The target was an XRE family transcriptional regulator from Burkholderiales.

Target sequence: MAKRASYRDHHRMQRVSGKRDDAGHLAAIGATVRARRLEFGVSQEALALLTGIDRSHMGRIERGQRNLTILNLIRIADALNISPSKLLKSSGL

Starting antibody Fv, with heavy (HC) and light (LC) chains each numbered sequentially: VH: EVQLVESGGGLVQPGGSLRLSCAASGFTFDLDDMNWVRQAPGKGLEWVSWINNEGNKTYYADSVKGRFTISRDNAKNSLSLQMNSLRDEDTAVYYCAREMIVAGIRSLNVWGQGTTVTVSS VL: DIQMTQSPSSVSASVGDRVTITCRASQGISKNLAWYQQKPGKAPKFLIYAAALLKSGVPSRFSGSGSGTDFTLTISSLQPEDFATYYCLQGYEFPYTFGGGTKVEIK

No binding was measured; every structure and outcome here was a prediction.

The first design had serine in place of HC Asn56, which had no lasting target contact, and isoleucine in place of LC Leu53, which rested on target Leu50. Owing to these swaps, the modelled complex weakened. It could not be placed reliably, so contacts offered no explanation, and the starting Fv remained the current lead.

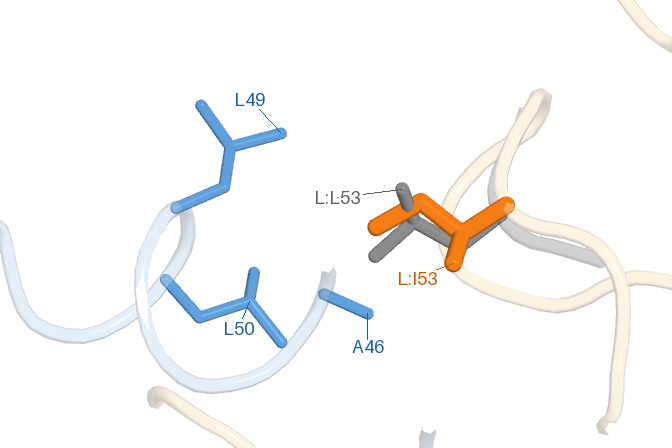
Isoleucine (orange) in place of LC Leu53 (gray), with target Ala46, Leu49 and Leu50 (blue). Only one of the repeated predictions is pictured each time, with dashes for its possible hydrogen bonds; the description keeps to bonds found in a majority of the models.

Next came asparagine in place of HC Ile101, which touched target Asn81, and tryptophan in place of HC Ala103, which shared a backbone hydrogen bond with target Ala79. There was reason to expect weaker binding from this pair. The pose was uncertain, though tryptophan may have crowded that close backbone approach.

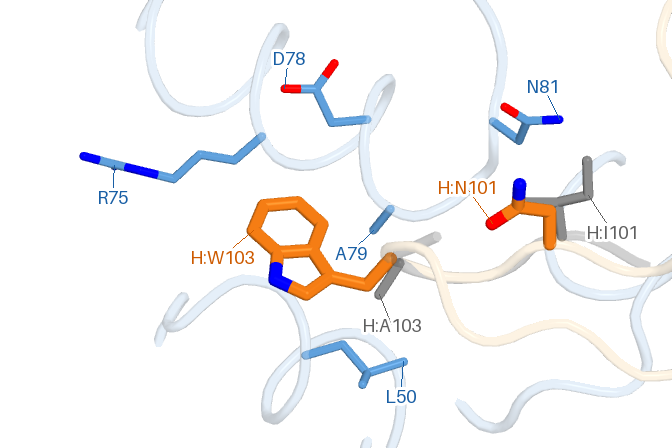
Asparagine and tryptophan in place of HC Ile101 and Ala103, with target Leu50, Ala79 and Asn81.

Proline went in place of HC Ile101, beside target Asn81, and asparagine in place of LC Leu54, which grazed target Gly41. What this did to predicted binding was weaken it. No dependable arrangement emerged; proline possibly distorted CDR-H3.

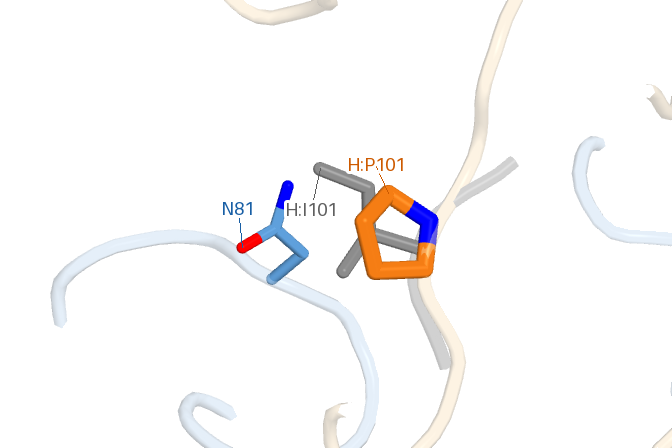
Proline in place of HC Ile101, with target Asn81.

Another design put asparagine in place of LC Tyr49, a framework residue lying against target Val42, and glutamate in place of LC Ser56, which hydrogen-bonded to target Gly41. As a result, the computed complex weakened greatly. Its geometry was unresolved, and disturbing either contact could have been responsible.

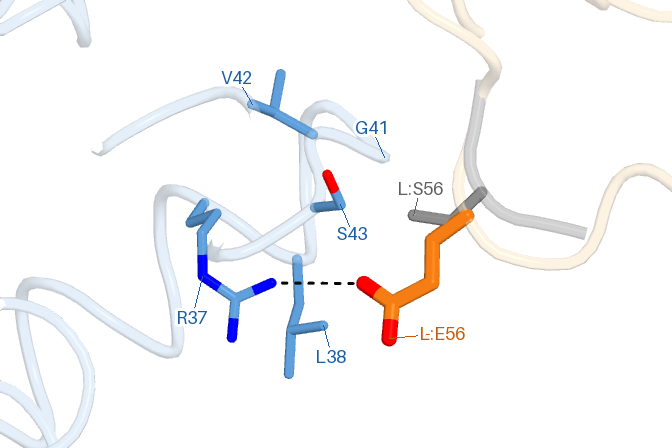
Glutamate in place of LC Ser56, with target Gly41, Val42 and Ser43.

Arginine in place of HC Ala103, the backbone partner of target Ala79, came with glutamine in place of LC Leu54, at the edge of target Gly41. There was reason to expect much weaker binding. No trustworthy pose resulted, but a bulky residue at HC 103 was again a suspect.

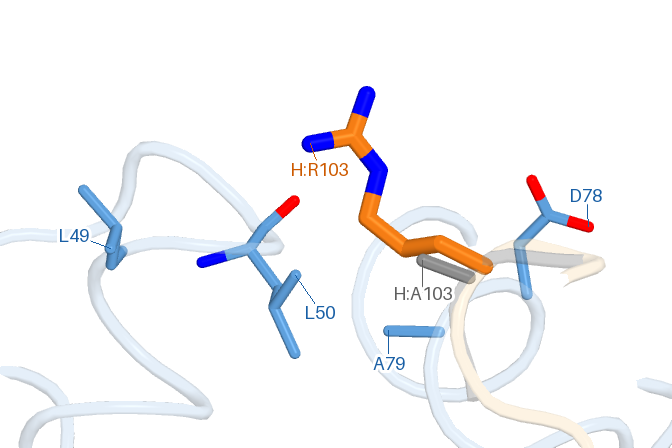
Arginine in place of HC Ala103, overlaid on the earlier design's pose, with target Leu50, Asp78 and Ala79.

Leucine went in place of HC Val102, which met target Phe40, and asparagine in place of LC Lys55, which brushed target Gly41. What the pair did to predicted binding was leave it about as it was, so neither was kept. The leucine added target Val42 and Leu50, but HC Arg98 lost its salt bridge to target Glu39 and LC Tyr49 left target Val42. Gains and losses plausibly cancelled.

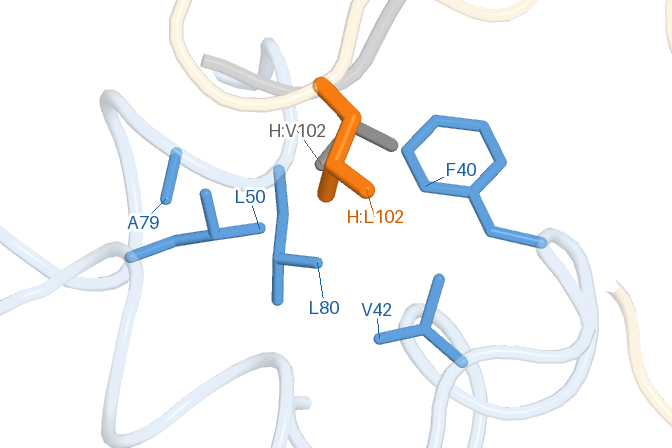
Leucine in place of HC Val102, with target Phe40, Val42 and Leu50.

Then came phenylalanine in place of HC Met100, which lay against target Phe40, and tyrosine in place of HC Asn109, which skimmed target Glu39 and Phe40. Owing to these swaps, the predicted complex weakened. Both rings met target Phe40, but HC Arg98 lost that contact and its hydrogen bond to the target Glu39 backbone, suggesting that they displaced a useful neighbour.

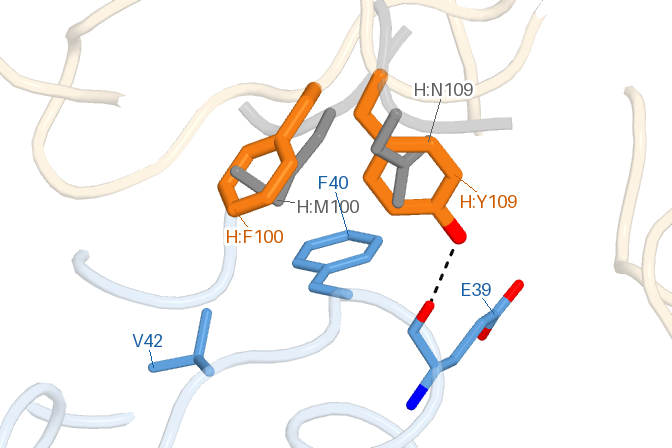
Phenylalanine and tyrosine in place of HC Met100 and Asn109, with target Glu39, Phe40 and Val42.

A single swap put threonine in place of LC Tyr49, over target Val42. There was reason to expect this to make binding far weaker. The model gave no reliable placement; threonine, like asparagine earlier, probably lacked the ring's reach and broad surface.

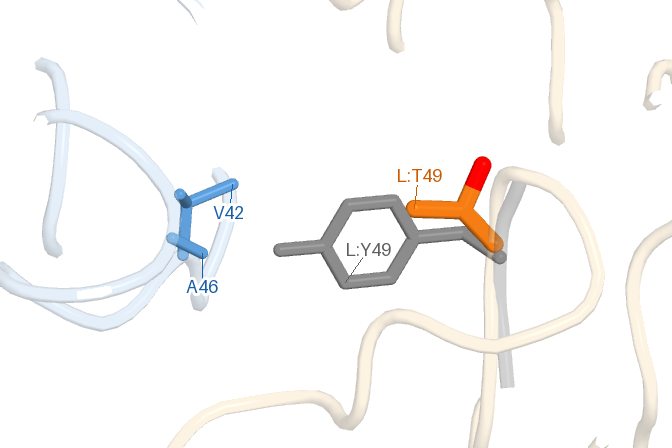
Threonine in place of LC Tyr49, with target Val42 and Ala46.

Arginine went in place of HC Gly104, which had no steady target partner, and glutamine in place of LC Lys55, in faint contact with target Gly41. What these swaps did to predicted binding was strengthen it, and this design became the current lead. The arginine formed a salt bridge with target Asp78, while the glutamine hydrogen-bonded to the target Phe40 backbone and settled against target Gly41. Either new polar pairing could have supplied the gain.

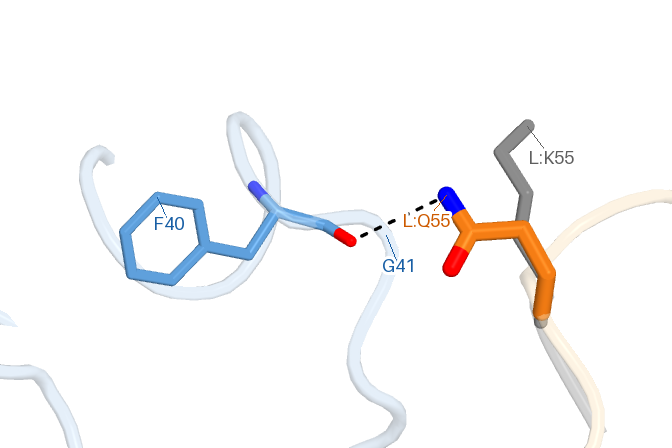
Glutamine in place of LC Lys55, with target Phe40 and Gly41.

On that background, valine went in place of HC Leu31, now only grazing target Arg36, Asn81 and Lys86, and aspartate in place of LC Leu53, which covered target Leu50. Owing to the pair, the modelled complex weakened sharply. The valine met target Ile82 and Lys86, but the aspartate held no steady contact. A charge likely suited the greasy target Leu50 poorly, though that swap was not tested alone.

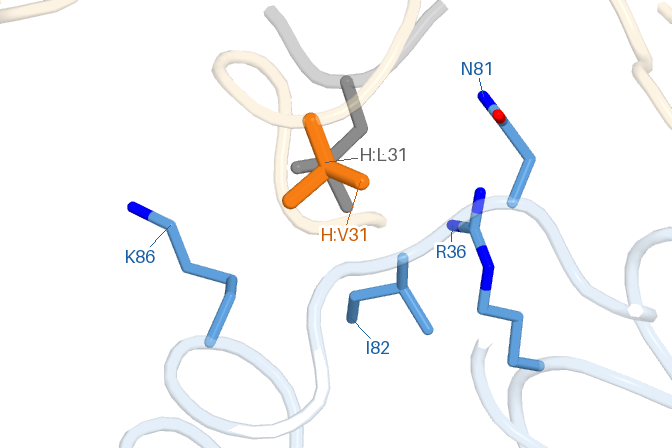
Valine in place of HC Leu31, with target Arg36, Ile82 and Lys86.

The next design had leucine in place of HC Met100 and tyrosine in place of HC Ile101, which touched target Phe40 and Asn81 respectively. There was reason to expect far weaker binding. Both positions kept their partners, but HC Val102 lost target Val42 and LC Gln55 lost its hydrogen bond to target Phe40. The altered shapes may have shifted how the loops sat.

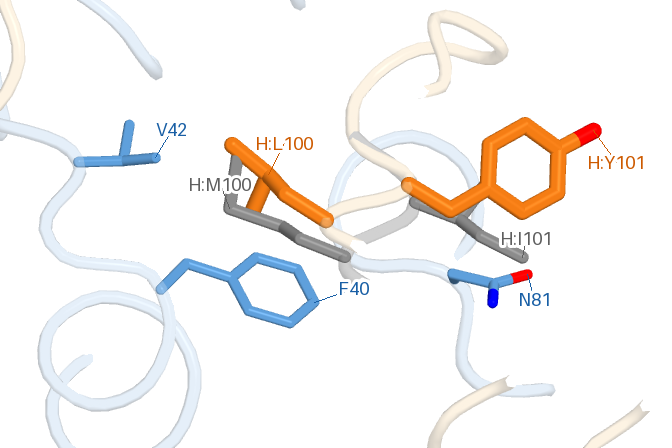
Leucine and tyrosine in place of HC Met100 and Ile101, with target Phe40, Val42 and Asn81.

Isoleucine in place of LC Tyr49, on target Val42, accompanied leucine in place of LC Gln55, which bonded to the target Phe40 backbone. What they did to computed binding was weaken it. The isoleucine found no stable contact, and the leucine touched target Gly41 but had no amide for the hydrogen bond. Either loss could have mattered.

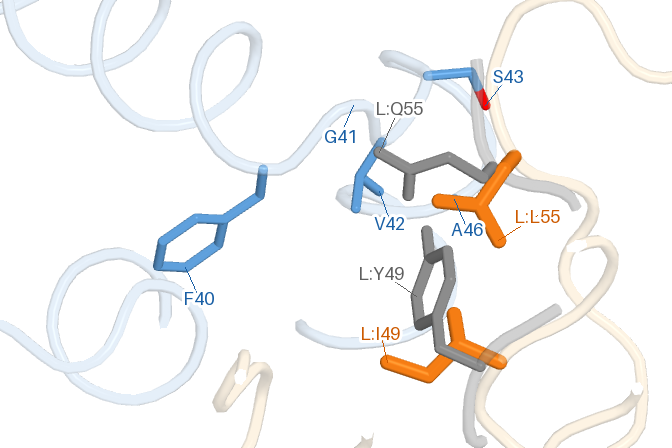
Isoleucine and leucine in place of LC Tyr49 and Gln55, with target Phe40, Gly41 and Val42.

Lysine went in place of HC Arg98, which held target Glu39 by a salt bridge and a hydrogen bond to its backbone, and methionine in place of HC Ile101, next to target Asn81. With these swaps, the predicted complex stayed about as strong as before, and the current lead stood. The methionine kept target Asn81, while the lysine merely rested against target Glu39. New contacts, including a salt bridge from HC Asp30 to target Lys86, perhaps compensated.

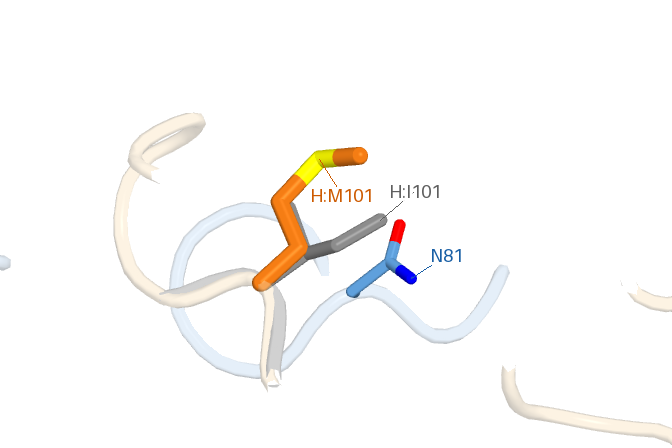
Methionine in place of HC Ile101, with target Asn81.

Lysine in place of HC Arg98, the partner of target Glu39, was then combined with threonine in place of HC Ile101, the partner of target Asn81. There was reason to expect stronger binding, and both swaps joined the current lead. The lysine retained the salt bridge, the threonine met target Asn81, and HC Leu31 gained target Arg36 and Ile82. Only HC 101 differed from the previous design, so small, polar threonine apparently suited this spot better than methionine.

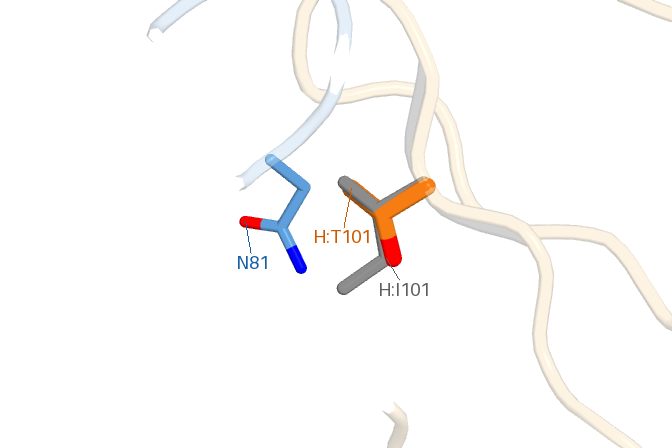
Threonine in place of HC Ile101, with target Asn81.

Isoleucine was tried alone in place of HC Met100, which leaned on target Phe40. What it did to predicted binding was weaken it severely. The pose could not be established. Since designs with phenylalanine and leucine here also suffered, methionine's flexible, unbranched shape probably mattered.

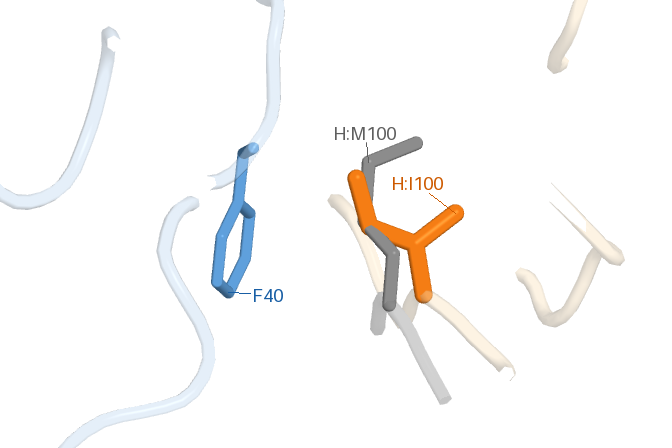
Isoleucine in place of HC Met100, with target Phe40.

Isoleucine was also tried alone in place of HC Val102, another neighbour of target Phe40. Owing to this swap, the modelled complex strengthened, and it was kept. The side chain now reached target Phe40, Val42, Leu50 and Leu80, so one extra carbon seemingly filled this hydrophobic patch more completely.

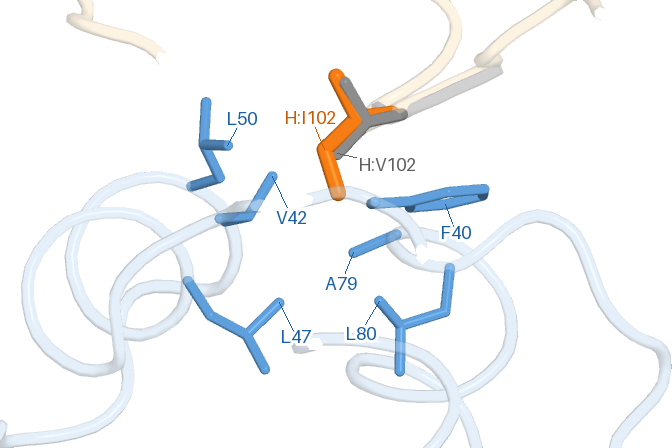
Isoleucine in place of HC Val102, with target Phe40, Val42, Leu50 and Leu80.

That design was the best overall, with a confidently modelled interface and far better predicted binding than the start. It carried HC Lys98, Thr101, Ile102 and Arg104, plus LC Gln55.

Final sequence: VH: EVQLVESGGGLVQPGGSLRLSCAASGFTFDLDDMNWVRQAPGKGLEWVSWINNEGNKTYYADSVKGRFTISRDNAKNSLSLQMNSLRDEDTAVYYCAKEMTIARIRSLNVWGQGTTVTVSS VL: DIQMTQSPSSVSASVGDRVTITCRASQGISKNLAWYQQKPGKAPKFLIYAAALLQSGVPSRFSGSGSGTDFTLTISSLQPEDFATYYCLQGYEFPYTFGGGTKVEIK

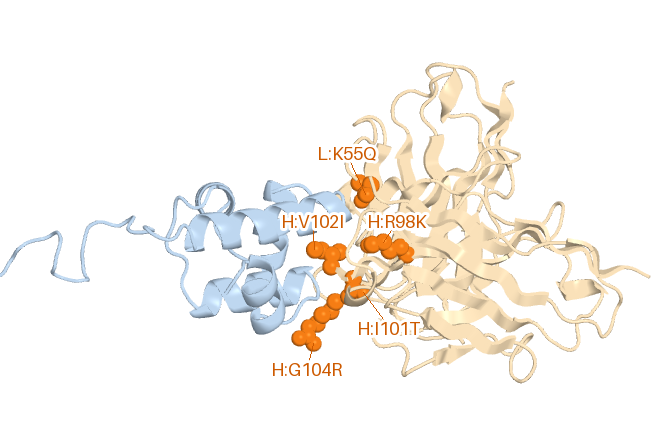
The whole final complex, with the target pale blue, the binder pale orange and side chains changed from the start as orange spheres.

The predictions favored covering target Phe40, Val42, Leu50 and Leu80 with well-fitted nonpolar surfaces. Single swaps supported flexible methionine at HC 100, isoleucine at HC 102 and aromatic tyrosine at LC 49, while paired swaps pointed to leucine at LC 53.

Around that patch, they favored complementary charges: HC Lys98 and Arg104 against target Glu39 and Asp78, and the unvaried HC Asp30 and Asp32 against target Lys86 and Arg36. Small, polar HC Thr101 met target Asn81, and HC Ala103, LC Gln55 and LC Ser56 hydrogen-bonded to the target backbone.

The clearest things to avoid were shrinking LC Tyr49 and branching at HC 100. Bulk at HC 103, proline or tyrosine at HC 101, and acidic residues at LC 53 or 56 also looked unfavorable, though each was seen only alongside another swap.